# A nanobody at the helix edge of a PadR regulator

A glutamate sits on a helix of the PadR family transcriptional regulator from a Candidatus Bathyarchaeota archaeon, offering its charged side chain as a hydrogen-bond acceptor. Here we follow substitutions in a nanobody modelled against that site. All structures and binding outcomes are computational estimates, and none has been measured.

The target: MDLLILVEISRTPLISGYDIIVAFQRKFNLFISPGTVYSTLYRLERDGLIRGEERKRKRVYILTSKGEEFVRRISILQENFNFILSKILVKAR

The starting nanobody: QVQLVETGGGLVQPGGSLRLSCTASGFSIKGKAATWYRQAPGKQRELVAVILGLTGITNYTDSVRGRFTISRDNTKNMVYLQMNSLKPEDTAVYYCNVEGVSSWGQGTQVTVSS

Co-folded model of the target and the binder:
Amino acid sequence: MDLLILVEISRTPLISGYDIIVAFQRKFNLFISPGTVYSTLYRLERDGLIRGEERKRKRVYILTSKGEEFVRRISILQENFNFILSKILVKAR
Amino acid sequence: QVQLVETGGGLVQPGGSLRLSCTASGFSIKGKAATWYRQAPGKQRELVAVILGLTGITNYTDSVRGRFTISRDNTKNMVYLQMNSLKPEDTAVYYCNVEGVSSWGQGTQVTVSS
Repeated sequence: MDLLILVEISRTPLISGYDIIVAFQRKFNLFISPGTVYSTLYRLERDGLIRGEERKRKRVYILTSKGEEFVRRISILQENFNFILSKILVKAR
Repeated sequence: QVQLVETGGGLVQPGGSLRLSCTASGFSIKGKAATWYRQAPGKQRELVAVILGLTGITNYTDSVRGRFTISRDNTKNMVYLQMNSLKPEDTAVYYCNVEGVSSWGQGTQVTVSS
């Protein structure tokens, strides 16, 4: 959950919690309760991975430098894993 | 001493352009998100534009989208706001901020009037 929310915020700075819920439903056909999304956003902000700002009637989010670095490290790990997996799959054939 | 200094404001006719600069000193902006805000008389300070520190992804409040462009130059330690097609409602004092900085500069006045 944490990584999916962080990636969505990284792609759309100033996204709201409501927009995240809608995006997950449309992009991934994921139905996630609003309470789960908002509690995750609260934890991510407390951990310093995101920063929230009030804009009129809603809170919008951006990644901090810590949050951007976290997403970057996971992306590098995914690239390395995909490379290893492709070598394994080629050998199996 | 950590400091943010906004420059480039001025008086301009509707439809005109201005380029704002934010000079940071006492720290490096590299890897840090930067944001432009504005405050019109009698109104709360509002967010205008953001640029992320590592990816450089940008976004804007709806009222300026397509007219304003935020950018940065890490080697000059500067953040910019290119403001095109200016409207009277863009009249405000403009402030920059950078992730981790708790202080505000004096801002730069932008006045759009015929």

Numbering runs sequentially along each chain, with no antibody scheme, and every substitution is in the binder.

The glutamate is target E68. The binder's CDR2 loop hydrogen-bonds to it through the backbone of G53, L54 and T55, and through the T55 side chain. Binder residues 47, 50, 52, 57 and 59 cover a patch formed by target P13, L14 and I62. Binder Y37 hydrogen-bonds to target E53, and E99 in CDR3 to target S65.

## CDR2 around target E68

With K30→S + A34→V + T55→S + I57→V, the binder likely ranks alongside the starting design. Positions 30 and 34 make no steady contact before or after. Serine keeps threonine's hydrogen bonds to target E68, and valine still rests on target P13. The starting design remains the best design so far.

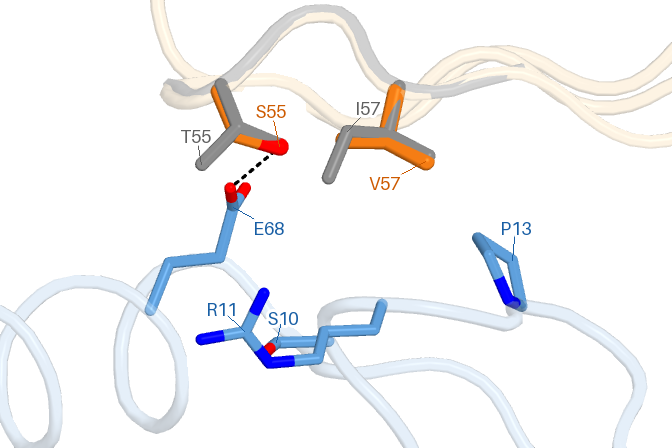
I57→V and T55→S near target S10, R11, P13 and E68, with old side chains gray, new ones orange and target residues blue. In every panel, a dashed line is a polar contact in that particular model; the text counts only contacts that most of the models share.

Versus that design, T55→S alone is predicted to bind about equally well. Both residues offer target E68 a backbone bond and a hydroxyl, so threonine's methyl group seems dispensable. The substitution is not kept.

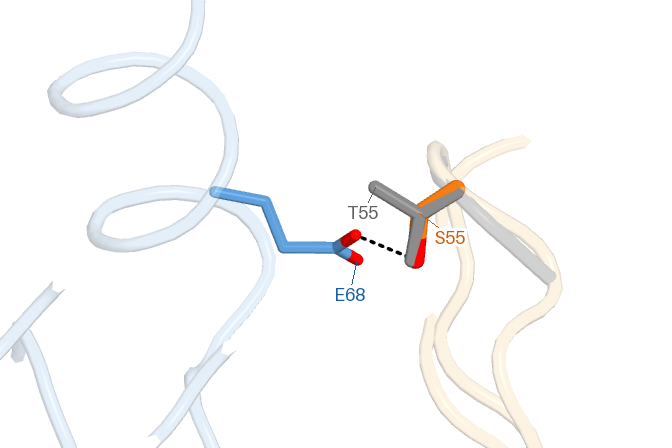
T55→S beside target E68.

After G31→D + G53→L + L54→R + T55→S, the binder is expected to hold on far more loosely, and it has no reliable modelled position. Arginine might seem a natural partner for target E68 and E69, which L54 lies against. But the set also enlarges G53 in the bonding turn and puts a charge at 31, near target S65. No single culprit can be named.

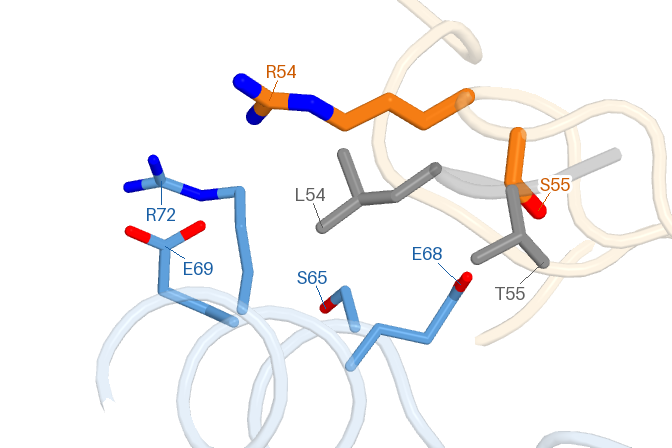
L54→R and T55→S, overlaid on the earlier pose, with target S65, E68, E69 and R72.

Carrying G53→P, the binder is greatly impaired in predicted binding, with no trustworthy placement. G53 bonds to target E68 through its backbone. Proline has no amide hydrogen to donate and cannot adopt many of glycine's conformations, either of which could disrupt the turn.

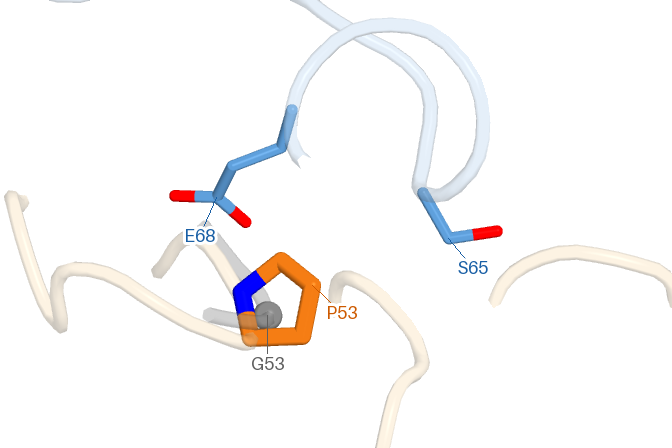
G53→P near target S65 and E68.

The interface after L54→M + I57→V is plausibly more stable in the model. Methionine keeps the backbone bond to target E68 and lies along E68 and E69, where its flexible chain may suit their nonpolar stems. V57 stays on target P13, while binder L52 gains contact with target S10. The pair becomes the best design so far.

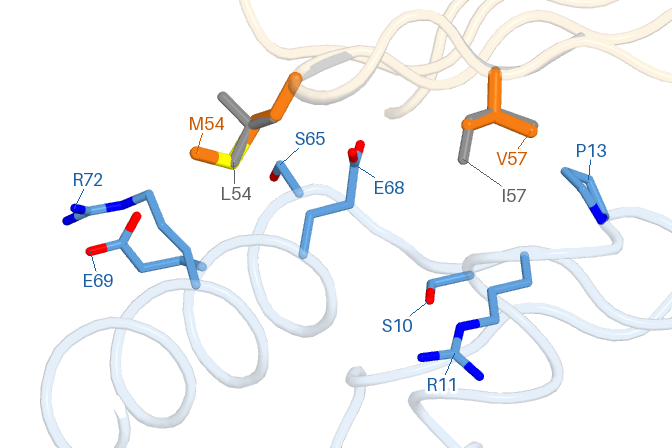
L54→M and I57→V with target S10, P13, E68, E69 and R72.

## The patch around target P13

G31→S + N59→L renders the binder far less sticky in the prediction, leaving its position uncertain. G31 only grazes the target, but N59 hydrogen-bonds to the backbone of target P13 and touches P13 and L14. Leucine's side chain cannot make that bond, a possible cause, though the change at 31 may contribute.

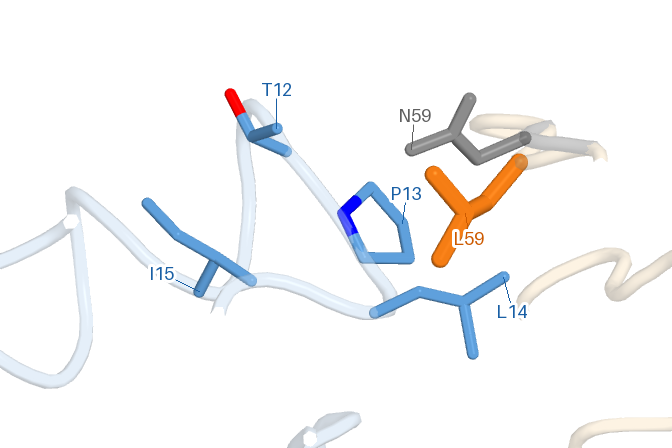
N59→L, overlaid on the earlier pose, with target T12, P13, L14 and I15.

With L52→I, the binder likely ranks far below the best design so far, and no convincing arrangement emerges. L52 fits among target S10, P13 and E68. Isoleucine is equally large and similarly greasy but branches next to the backbone, which suggests that shape matters here.

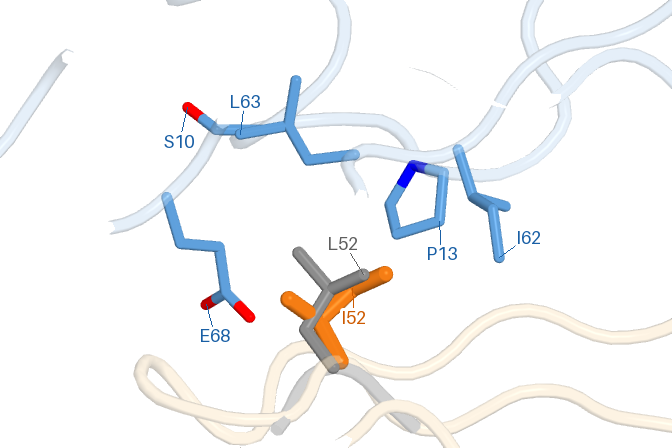
L52→I among target S10, P13, I62, L63 and E68.

Versus the best design so far, L52→Y + T55→V is predicted to bind much worse, again without a dependable pose. Tyrosine may crowd the space leucine fills by target P13, while valine removes the hydroxyl that bonds to target E68. The two effects cannot be separated.

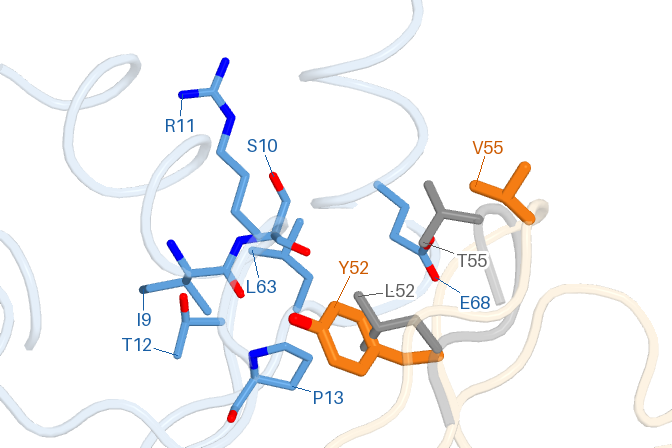
L52→Y and T55→V, overlaid on the earlier pose, with target S10, P13, L63 and E68.

## From the target strand to the P13 loop

After A33→P, the binder is expected to hold on more tightly than the best design so far. Alanine in CDR1 only brushes target I62 and L63, whereas proline settles against I62, T64 and S65. Its ring probably fills spare room and may stiffen the loop. Although binder T55 loses its side-chain bond to target E68, P33 is carried forward.

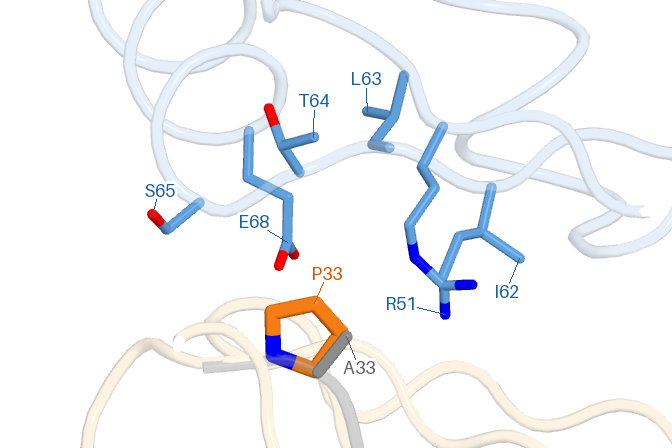
A33→P beside target I62, L63, T64 and S65.

Carrying N59→K, the binder is severely impaired in computed binding. Lysine still touches target P13 and L14, but the hydrogen bond to the P13 backbone disappears. This points to asparagine's short, polar amide as the useful feature, since contact alone does not replace it.

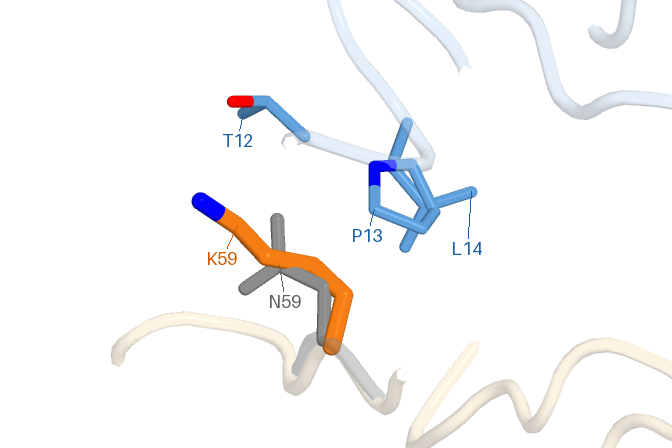
N59→K with target T12, P13 and L14.

The modelled interface after K30→R + L52→M + T55→S + G56→L is plausibly more stable. M52 gives up target S10, keeps P13 and E68, and reaches I62 and L63, perhaps because an unbranched chain can bend toward the strand. S55 restores the side-chain bond to E68, while positions 30 and 56 make no steady contact. Binder P33 loses touch with target S65, and N59 with target L14. All four substitutions enter the best design so far, with the credit unassigned.

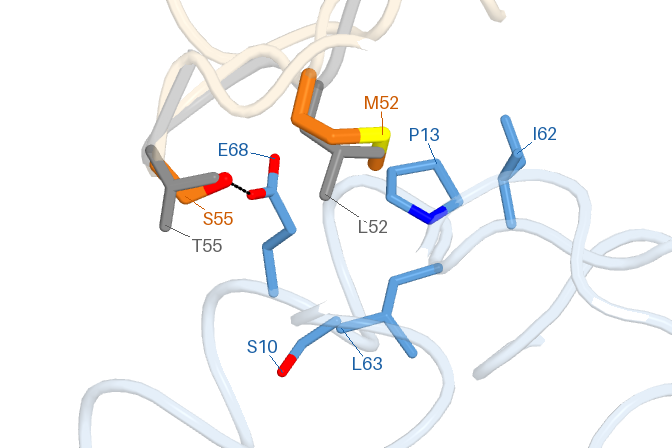
L52→M and T55→S with target S10, P13, I62, L63 and E68.

## Target S65 and the surrounding contacts

G31→D + P33→Y + N59→Y + E99→Q makes the binder far less sticky by prediction, and it cannot be placed with confidence. Large rings replace the proline on target I62 and the asparagine bonded to target P13. Position 31 gains a charge, and E99, which bonds to both backbone and side chain of target S65, loses one. Any of these could matter.

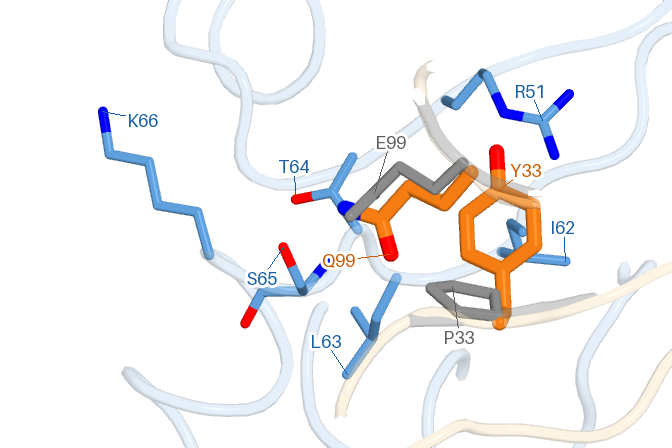
P33→Y and E99→Q, overlaid on the earlier pose, with target I62, T64, S65 and K66.

With V57→I, the binder likely ranks level with the best design so far, so valine stays. Either side chain rests on target P13. This tolerance hints that M54 drove the gain in the earlier L54→M + I57→V step, though the background has since changed.

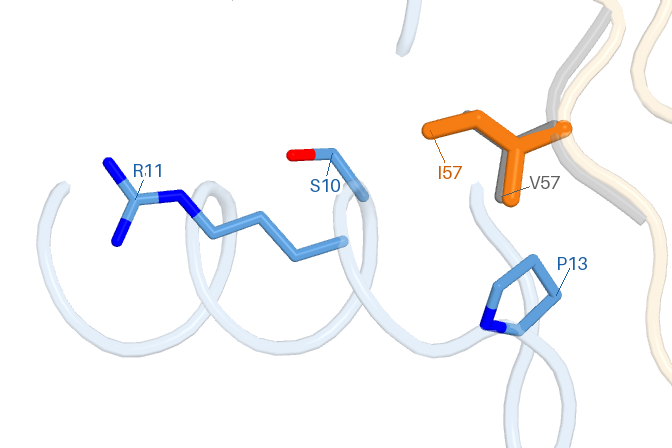
V57→I near target S10, R11 and P13.

Versus the best design so far, G31→I + P33→M + N59→G + E99→D is computed to bind much worse, with no settled pose. Glycine removes the amide that bonds to target P13, and aspartate keeps the charge at 99 but may fall short of target S65. Positions 31 and 33 also grow, so the cause stays unresolved.

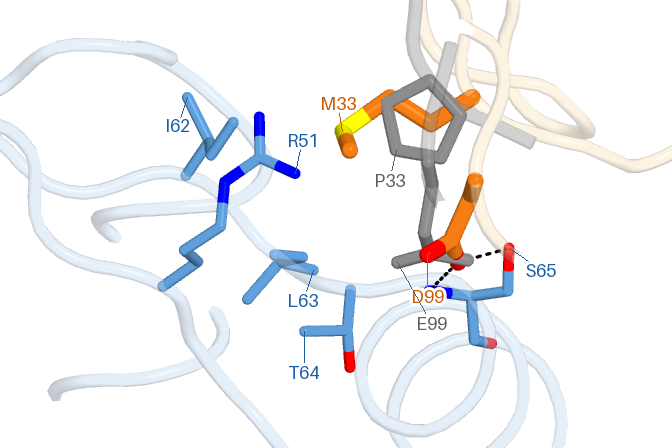
E99→D and P33→M with target R51, I62, T64 and S65.

After G31→L + M52→F, the binder is expected to grip far more loosely. Yet phenylalanine keeps all of methionine's partners and adds target S10. Binder P33 regains target S65, V50 picks up target P13, and L31 skims S65 and E68 as glycine did. The contacts do not explain the drop, though a rigid ring might strain the fit.

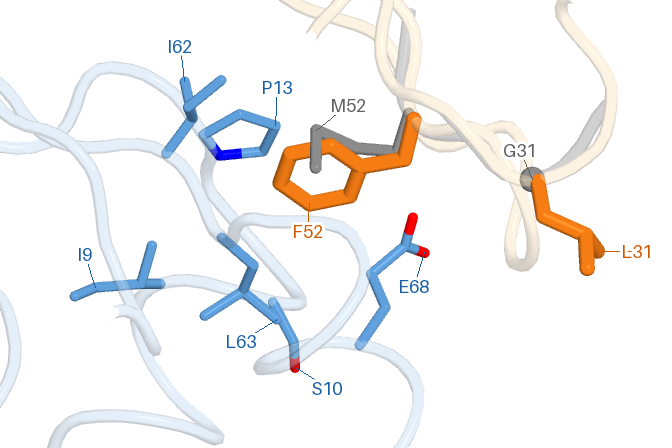
M52→F and G31→L with target S10, P13, I62, L63 and E68.

Carrying E99→R, the binder is greatly impaired in predicted binding and lacks a credible placement. Glutamate lies against target T64 and S65 and can accept hydrogen bonds from the S65 backbone and hydroxyl. Arginine is a longer, positively charged donor, probably ill suited to that role.

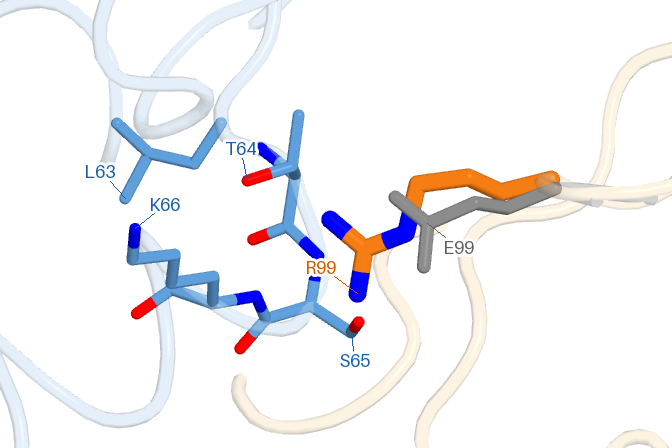
E99→R, overlaid on the earlier pose, with target L63, T64, S65 and K66.

## What this surface asks of a binder

The best design overall carries K30→R + A33→P + L52→M + L54→M + T55→S + G56→L + I57→V. It is predicted to bind far better than the start, with a confidently modelled interface.

Its sequence: QVQLVETGGGLVQPGGSLRLSCTASGFSIRGKPATWYRQAPGKQRELVAVIMGMSLVTNYTDSVRGRFTISRDNTKNMVYLQMNSLKPEDTAVYYCNVEGVSSWGQGTQVTVSS

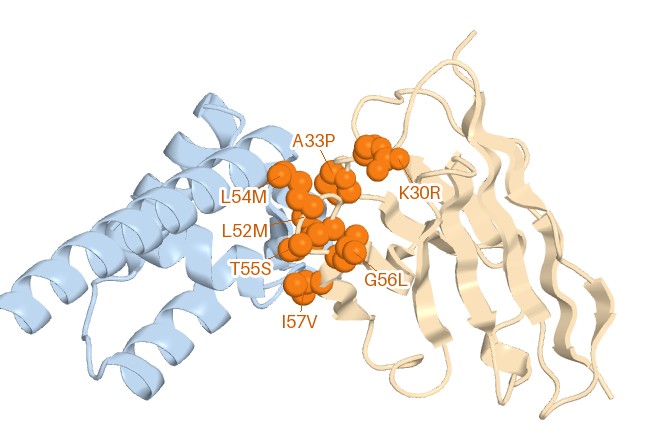
The final complex, with the target pale blue, the binder pale orange and side chains that differ from the start as orange spheres.

The predictions favor a CDR2 turn that presents its backbone to target E68, with glycine at binder position 53, methionine at 54 and a small hydroxyl side chain at 55. Over target P13 and I62, they favor methionine or leucine at 52, valine or isoleucine at 57, and a compact proline at 33. They also favor keeping two polar anchors, N59 for the backbone of target P13 and E99 for target S65. Binder Y37, L47 and V50 contribute contacts, but no step tests them.

The clearest substitutions to avoid, by prediction, are proline at 53, isoleucine at 52, lysine at 59 and arginine at 99. Aromatic rings at 52 and replacements for G31 are also suspect, although they appear only alongside other changes.